The target was the crossover junction endodeoxyribonuclease RuvC.

Target sequence: MLYKEMDCDQGGPMLALGIDPGTAICGYGLVKLERSRLIPIHYGSILTDKDMLPEKRLQIIYEALTGLIKEYKPDFMSVEKLFFNRNVTTAIAVGQARGVIVLSAAMADLPVYEYTPIQIKQAITGTGRADKKQVTYMVMKLLHLTEEPKPDDTADALAIAITGLNFVREKDLMEKLK

Starting binder sequence: MPRMSREEAERRIAELLREMRRAAEEGDEERYWQLIQELFEIAESSGIDVVPKVQRYVIADRARFERRRRRAQ

All structures and binding outcomes here were predicted, and none was measured.

## Variant 1

The predicted effect of glutamate 29 to histidine and glutamate 44 to aspartate on binding was favorable. On the binder's second helix, His29 still lay against target Thr127 and Arg129 and added a hydrogen bond to Thr127. The shorter Asp44 kept the salt bridge to target Lys141 but stopped packing against it. The new hydrogen bond may explain the gain, though neither substitution was tested alone. This variant became the parent sequence.

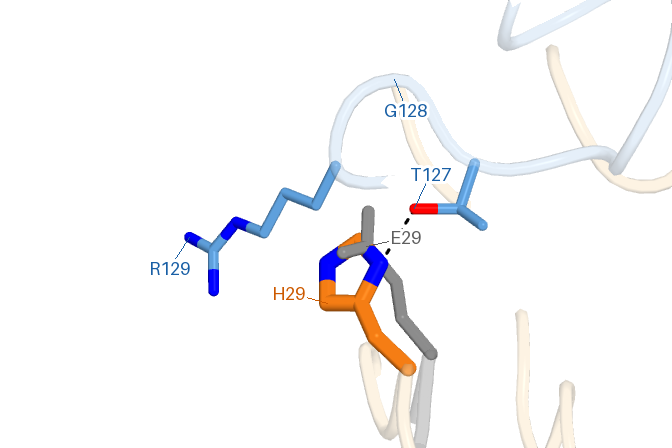
Glutamate 29 to histidine near target Thr127 and Arg129, with the old side chain gray, the new one orange and target residues blue. The close-ups each come from a single predicted structure, whose polar contacts are dashed; the text goes by what most predictions agree on, which may be fewer bonds.

## Variant 2

With alanine 14 to arginine, glutamine 37 to leucine, lysine 53 to glutamate and alanine 63 to tyrosine, the variant was predicted to bind better. Leu37 met target Tyr137 as glutamine had, Tyr63 grazed target Glu170, and positions 14 and 53 made no lasting contact. The binder shifted, letting its Tyr32 hydrogen bond to the backbone of target Thr125 while its third helix lost some packing. Nonpolar leucine may suit the Tyr137 ring better, but its contribution was not isolated. All four substitutions were carried forward.

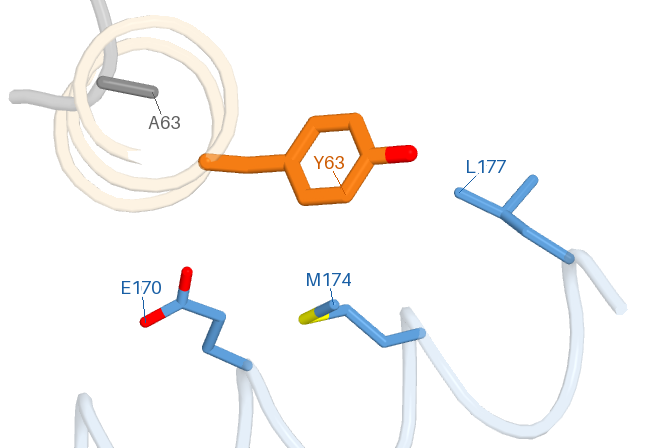
Alanine 63 to tyrosine near target Glu170 and Met174, with the old binder superimposed on the new pose.

## Variant 3

Glycine 27 to glutamate, histidine 29 to glutamine, isoleucine 36 to valine and aspartate 49 to tryptophan greatly weakened predicted binding. Gln29 lacked the hydrogen bond that histidine now made to target Arg129, and the smaller Val36 scarcely reached target Met138. In the binder's loop, Trp49 replaced a hydrogen bond to target His144 with packing. Any of these losses could have mattered, and the parent sequence stood.

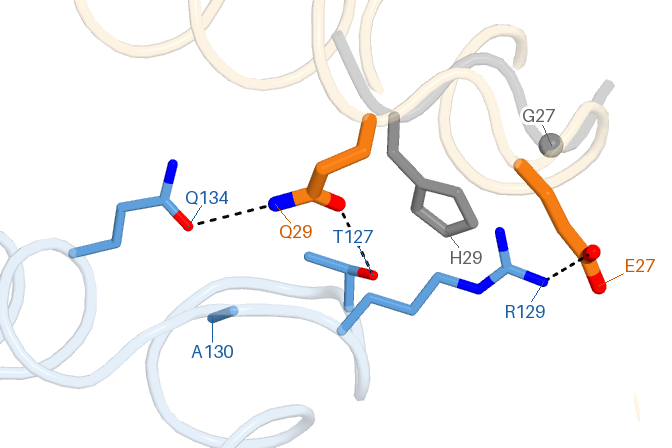
Histidine 29 to glutamine and glycine 27 to glutamate near target Thr127 and Arg129.

## Variant 4

The modelled effect of leucine 37 to alanine, phenylalanine 40 to isoleucine, proline 52 to methionine and aspartate 61 to asparagine was strongly detrimental. The binder could not be placed reliably, leaving its new contacts unknown. In the parent sequence, Leu37 and Phe40 covered target Tyr137, Met138 and Lys141, so shrinking both plausibly removed important hydrophobic surface.

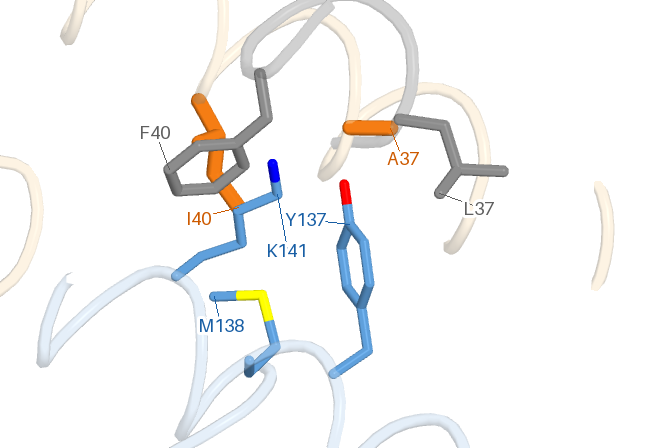
Phenylalanine 40 to isoleucine and leucine 37 to alanine, with target Tyr137, Met138 and Lys141.

## Variant 5

The variant carrying aspartate 44 to proline and aspartate 49 to glycine was expected to bind far worse. The salt bridge to target Lys141 and the hydrogen bond to target His144 both vanished, and the binder moved. Proline may also have distorted the second helix, while glycine may have loosened the loop after it.

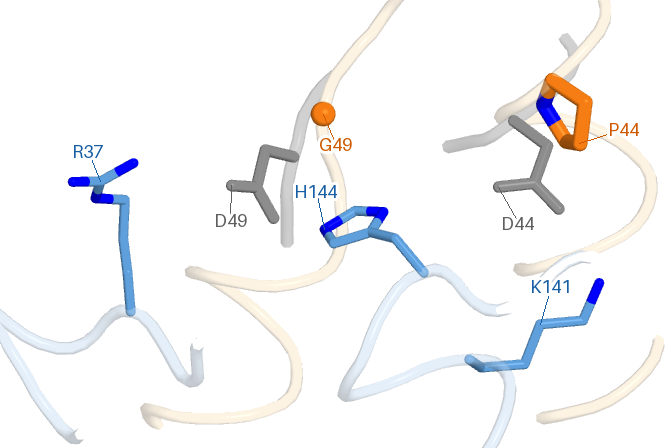
Aspartate 49 to glycine and aspartate 44 to proline, with target Arg37, Lys141 and His144.

## Variant 6

Phenylalanine 40 to tyrosine, aspartate 49 to glutamine, arginine 56 to glutamine and valine 58 to phenylalanine sharply weakened computed binding. In a shifted pose, Tyr40 kept phenylalanine's partners, but Gln49 only brushed target His144. Gln56 lost arginine's packing against target Met6, and Phe58 found no stable partner despite its size. The damage may have been spread over several positions.

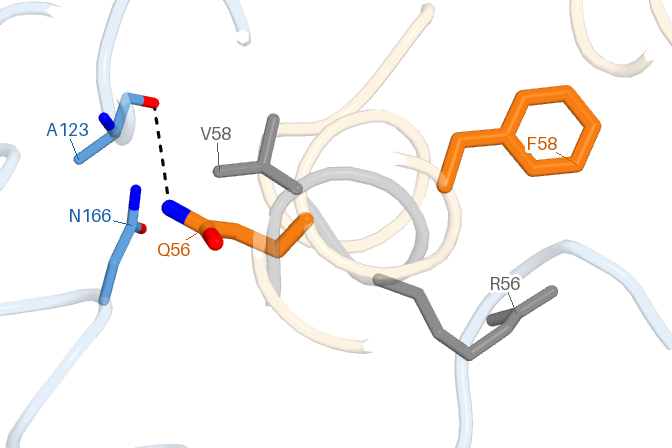
Arginine 56 to glutamine and valine 58 to phenylalanine, with target Ala123 and Asn166 and the old binder superimposed on the new pose.

## Variant 7

The effect of arginine 21 to methionine and isoleucine 36 to asparagine on predicted binding was severely detrimental. No dependable pose emerged. Binder Arg21, on the first helix, had made no lasting target contact, whereas Ile36 had rested on target Met138. A polar amide beside that nonpolar side chain was the likelier cause, though an effect of Met21 on the fold remained possible.

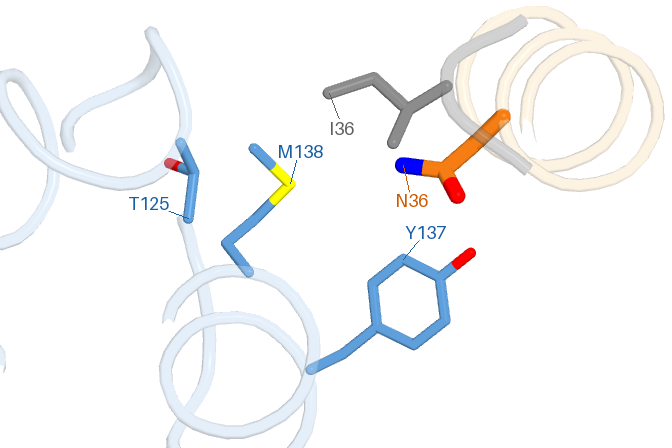
Isoleucine 36 to asparagine, with target Thr125, Tyr137 and Met138 and the variant superimposed on the earlier pose.

## Variant 8

With phenylalanine 40 to isoleucine, aspartate 44 to tyrosine, isoleucine 59 to leucine and arginine 62 to lysine, the variant was predicted to bind far worse. Its placement was again uncertain. The substitutions at 59 and 62 were conservative, so suspicion fell more on losing both the aromatic ring and the negative charge that had engaged target Lys141.

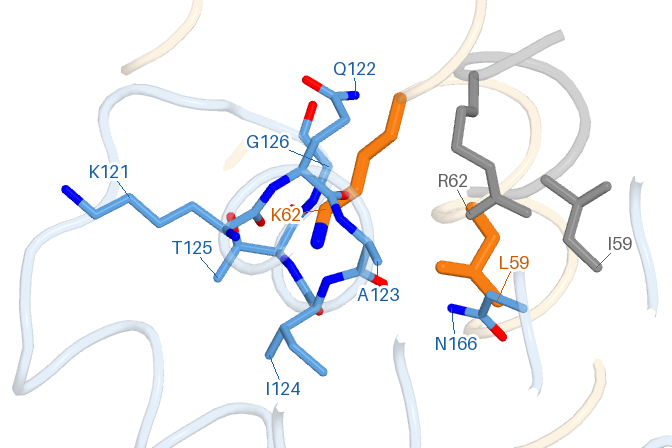
Isoleucine 59 to leucine and arginine 62 to lysine, with target Gln122, Ala123 and Asn166 and the variant superimposed on the earlier pose.

## Variant 9

Glutamine 55 to methionine, arginine 56 to tyrosine, isoleucine 59 to methionine and glutamate 66 to glutamine improved predicted binding. On the third helix, Ile59 had hardly reached target Asn166; in the new pose, Met59 packed against target Ala123, Leu142, Ile162 and Asn166. Met55 gave up glutamine's hydrogen bond to Asn166 but extended its packing from target Leu38 to Ser36 and Arg169. Both methionines also made backbone hydrogen bonds, while Tyr56 and Gln66 had no stable partners. Long, flexible, nonpolar side chains probably fitted this surface better. All four substitutions entered the parent sequence.

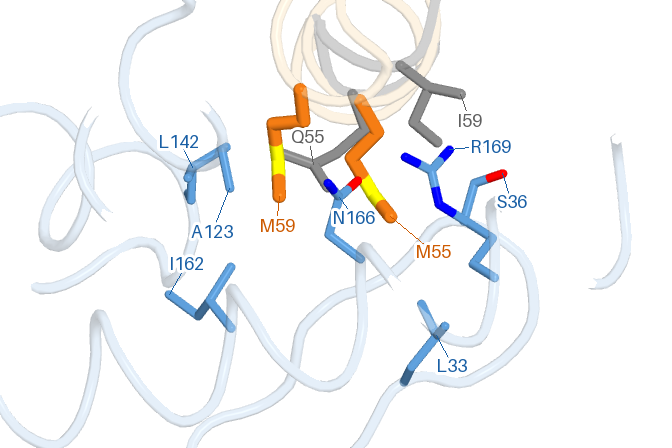
Isoleucine 59 to methionine and glutamine 55 to methionine near target Leu142, Asn166 and Arg169, with the old binder superimposed on the new pose.

## Variant 10

The computed effect of isoleucine 36 to threonine, phenylalanine 40 to tyrosine, aspartate 44 to glutamate and valine 51 to leucine was strongly detrimental. Thr36 remained marginal, Tyr40 lost contact with target Tyr137, Glu44 kept the salt bridge, and Leu51 reached target Arg37 as well as Leu142. The binder shifted, weakening the contacts of its Val54 and Met55. These modest changes did not clearly explain so large a drop.

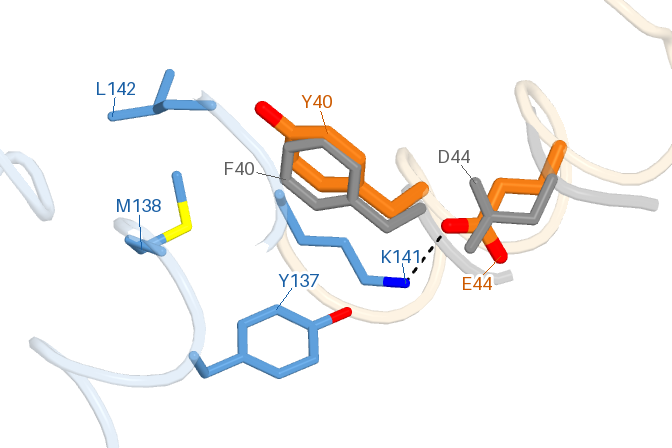
Phenylalanine 40 to tyrosine and aspartate 44 to glutamate near target Met138 and Lys141.

## Variant 11

The variant with tryptophan 33 to phenylalanine, aspartate 49 to asparagine, alanine 60 to asparagine and aspartate 61 to phenylalanine was modelled as binding worse. Trp33 had spanned target Gln134, Tyr137 and Met138; as the pose shifted, the smaller Phe33 left the latter two for target Thr125, Thr127 and Ala130. Phe61 lost a hydrogen bond to target Gln122, and the asparagines made little or no contact. Reduced coverage of the target helix was a plausible cause.

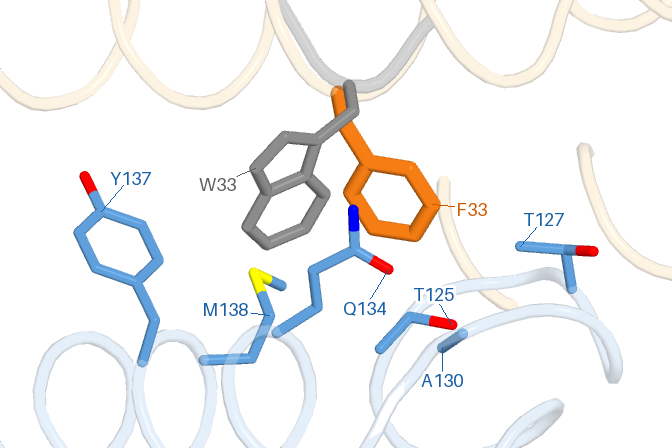
Tryptophan 33 to phenylalanine among target Thr127, Gln134, Tyr137 and Met138.

## Variant 12

Aspartate 61 to asparagine and arginine 69 to alanine improved modelled binding. Local contacts did not explain this: Asn61 lost the hydrogen bond to target Gln122, and position 69 had no lasting contact before or after. The binder resettled, with its Tyr32 packing against target Thr125 and its Met59 exchanging target Leu142 for Phe167 and Glu170, although its Met55 lost some contacts. The benefit may have been indirect. Both substitutions were carried forward.

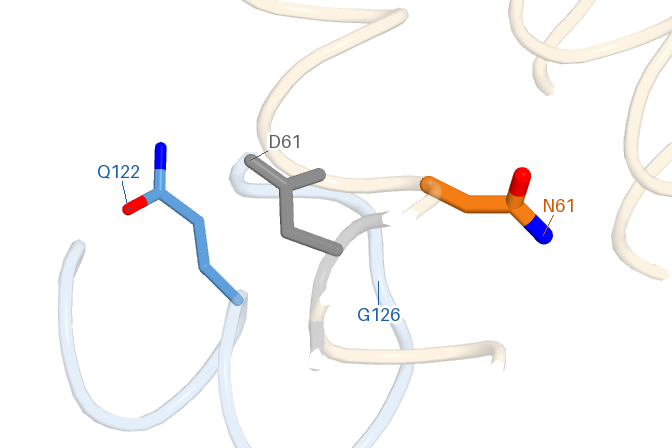
Aspartate 61 to asparagine near target Gln122 and Gly126.

## Variant 13

The predicted effect of phenylalanine 40 to tyrosine, aspartate 49 to glutamine, valine 58 to threonine and glutamine 66 to tyrosine was highly detrimental. Tyr66 lost a hydrogen bond that glutamine now made to target Gln122, and binder Val54 left target Leu142. Yet Gln49 hydrogen bonded to target His144, and Thr58 and Tyr40 preserved the earlier packing. Every Tyr40 variant had fared much worse, suggesting that a hydroxyl was poorly tolerated near target Met138.

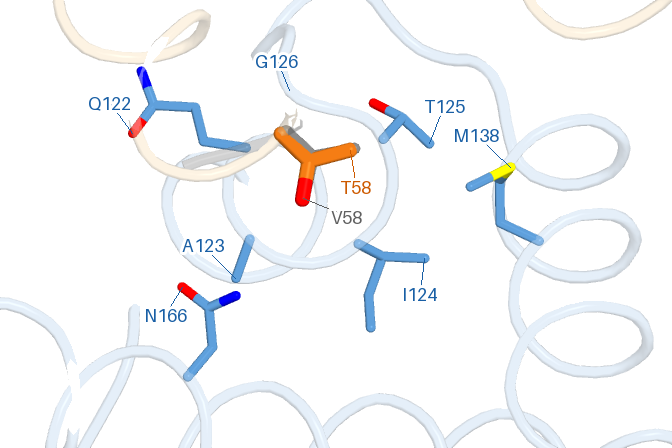
Valine 58 to threonine near target Thr125 and Gly126.

## Variant 14

With phenylalanine 40 to valine and valine 51 to tryptophan, the variant was expected to bind worse. Val40 touched target Tyr137 and Lys141 but no longer Met138. The bulky Trp51 spread from target Leu142 onto Met138 and Lys141, while binder Val54 lost Leu142. Tryptophan may have only partly replaced the missing phenyl ring.

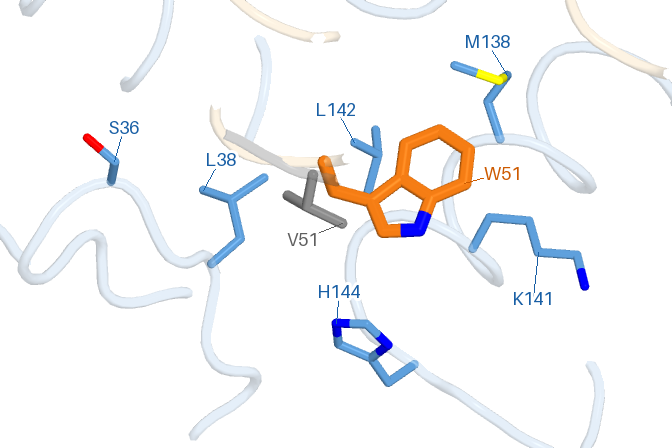
Valine 51 to tryptophan near target Met138, Lys141 and Leu142.

## Variant 15

Serine 45 to valine and glutamate 53 to aspartate had essentially no effect on predicted binding. Position 45 stayed off the interface, the shorter Asp53 lost contact with target Tyr3, and binder Asp49 gained a salt bridge to target Arg37. These changes were either minor or offsetting, and the parent sequence was retained.

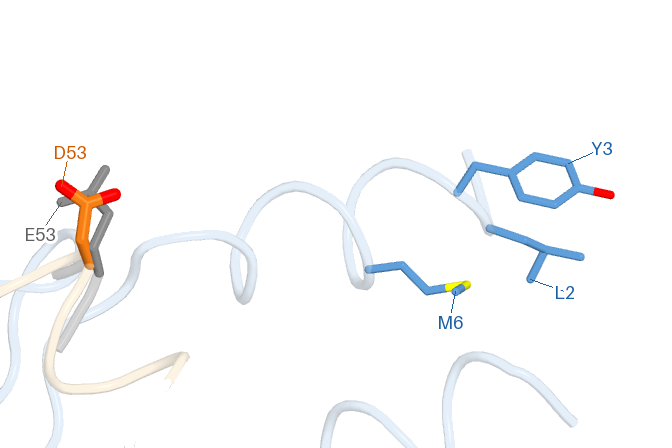
Glutamate 53 to aspartate, with target Leu2, Tyr3 and Met6.

## Variant 16

The effect of phenylalanine 40 to isoleucine and valine 51 to serine on computed binding was strongly detrimental. Ile40 still met target Met138 and Lys141 and added Tyr137, while Ser51 traded packing against target Leu142 for a hydrogen bond to its backbone. Further contacts appeared elsewhere, but apparently could not make up for the lost aromatic and nonpolar bulk.

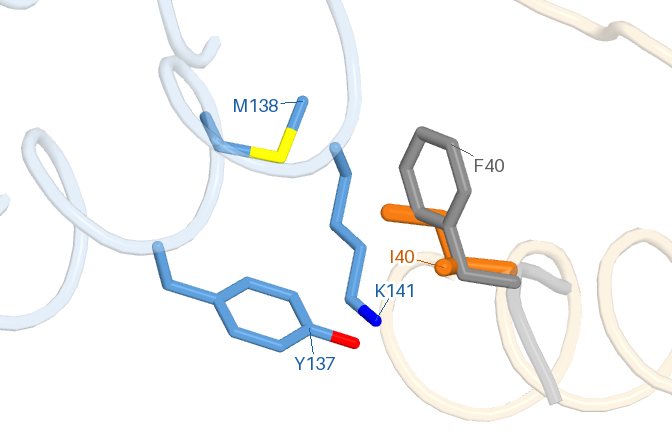
Phenylalanine 40 to isoleucine near target Tyr137, Met138 and Lys141.

## Variant 17

The variant carrying aspartate 49 to isoleucine, proline 52 to leucine, methionine 59 to glutamine and tyrosine 63 to histidine was predicted to bind worse. Gln59 hydrogen bonded to the backbone of target Asn166 but lost methionine's packing against Ala123, Phe167 and Glu170. His63 hydrogen bonded to target Glu170, Leu52 added target Met6, and Ile49 stayed peripheral. Again, new polar contacts seemed a poor exchange for nonpolar packing.

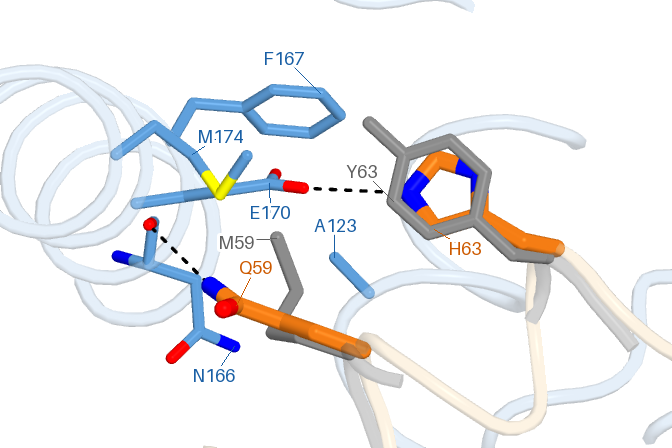
Methionine 59 to glutamine and tyrosine 63 to histidine near target Asn166, Phe167 and Glu170.

## Variant 18

Leucine 37 to lysine, methionine 55 to arginine, tyrosine 57 to glutamine and valine 58 to leucine left modelled binding about the same. Leu58 reached beyond target Thr125 to Ile124, Gly126, Met138 and Leu142, but Lys37 only skimmed target Tyr137. Arg55 hydrogen bonded to target Asn166 while bringing its positive charge close to target Arg169, and position 57 remained uninvolved. Gains and losses may have cancelled, and the variant was not carried forward.

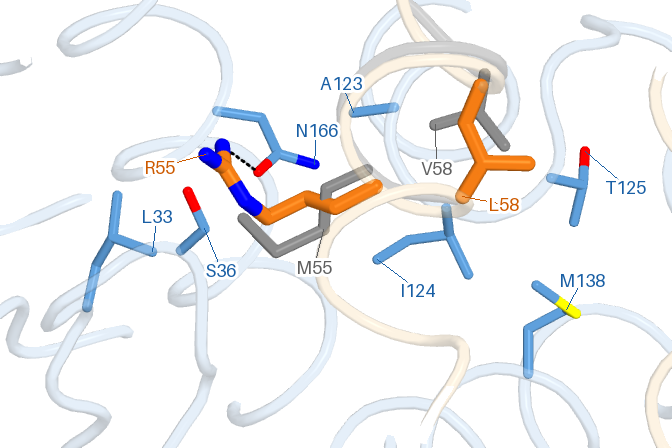
Valine 58 to leucine and methionine 55 to arginine near target Leu33, Thr125, Met138 and Asn166.

## The final design and the target's preferences

Variant 12 was the best design, combining the substitutions of variants 1, 2, 9 and 12. It was predicted to bind far better than the starting binder, with a confidently modelled interface.

Final binder sequence: MPRMSREEAERRIRELLREMRRAAEEGDHERYWQLILELFEIADSSGIDVVPEVMYYVMANRYRFQRRARRAQ

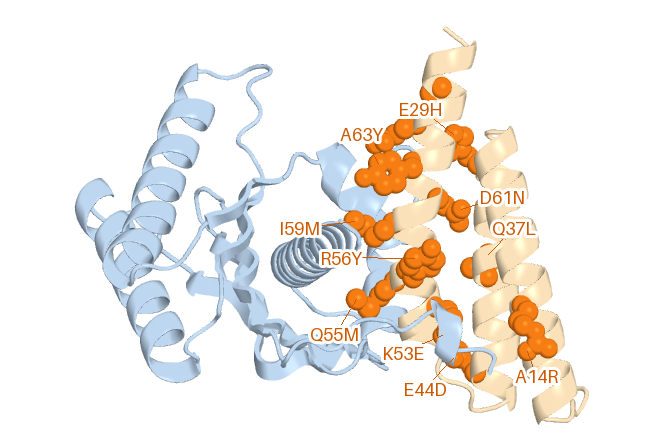
The final complex, with the target pale blue, the binder pale orange and side chains that differ from the start as orange spheres.

Because substitutions always came in groups, the preferences at single positions were inferences. On the binder's second helix, the predictions favored hydrophobic cover for target Tyr137, Met138 and Lys141, supplied by Trp33, Leu37 and Phe40, with an acidic residue at 44 to pair with the lysine. They also favored the hydrogen-bonding rings of His29 and Tyr32 against the target stretch from Thr125 to Arg129.

On the third helix, they favored a compact valine at 51 against target Leu142 and flexible methionines at 55 and 59, reaching target Leu38 and Phe167 respectively. Polar support came from binder Arg62, paired with target Glu170, and Gln66, hydrogen bonded to target Gln122.

The predictions disfavored every variant that replaced binder Phe40, Ile36, Asp49 or Val51, even conservatively. They also argued against removing the charge at 44 and against trading nonpolar packing at 51 or 59 for a hydrogen bond.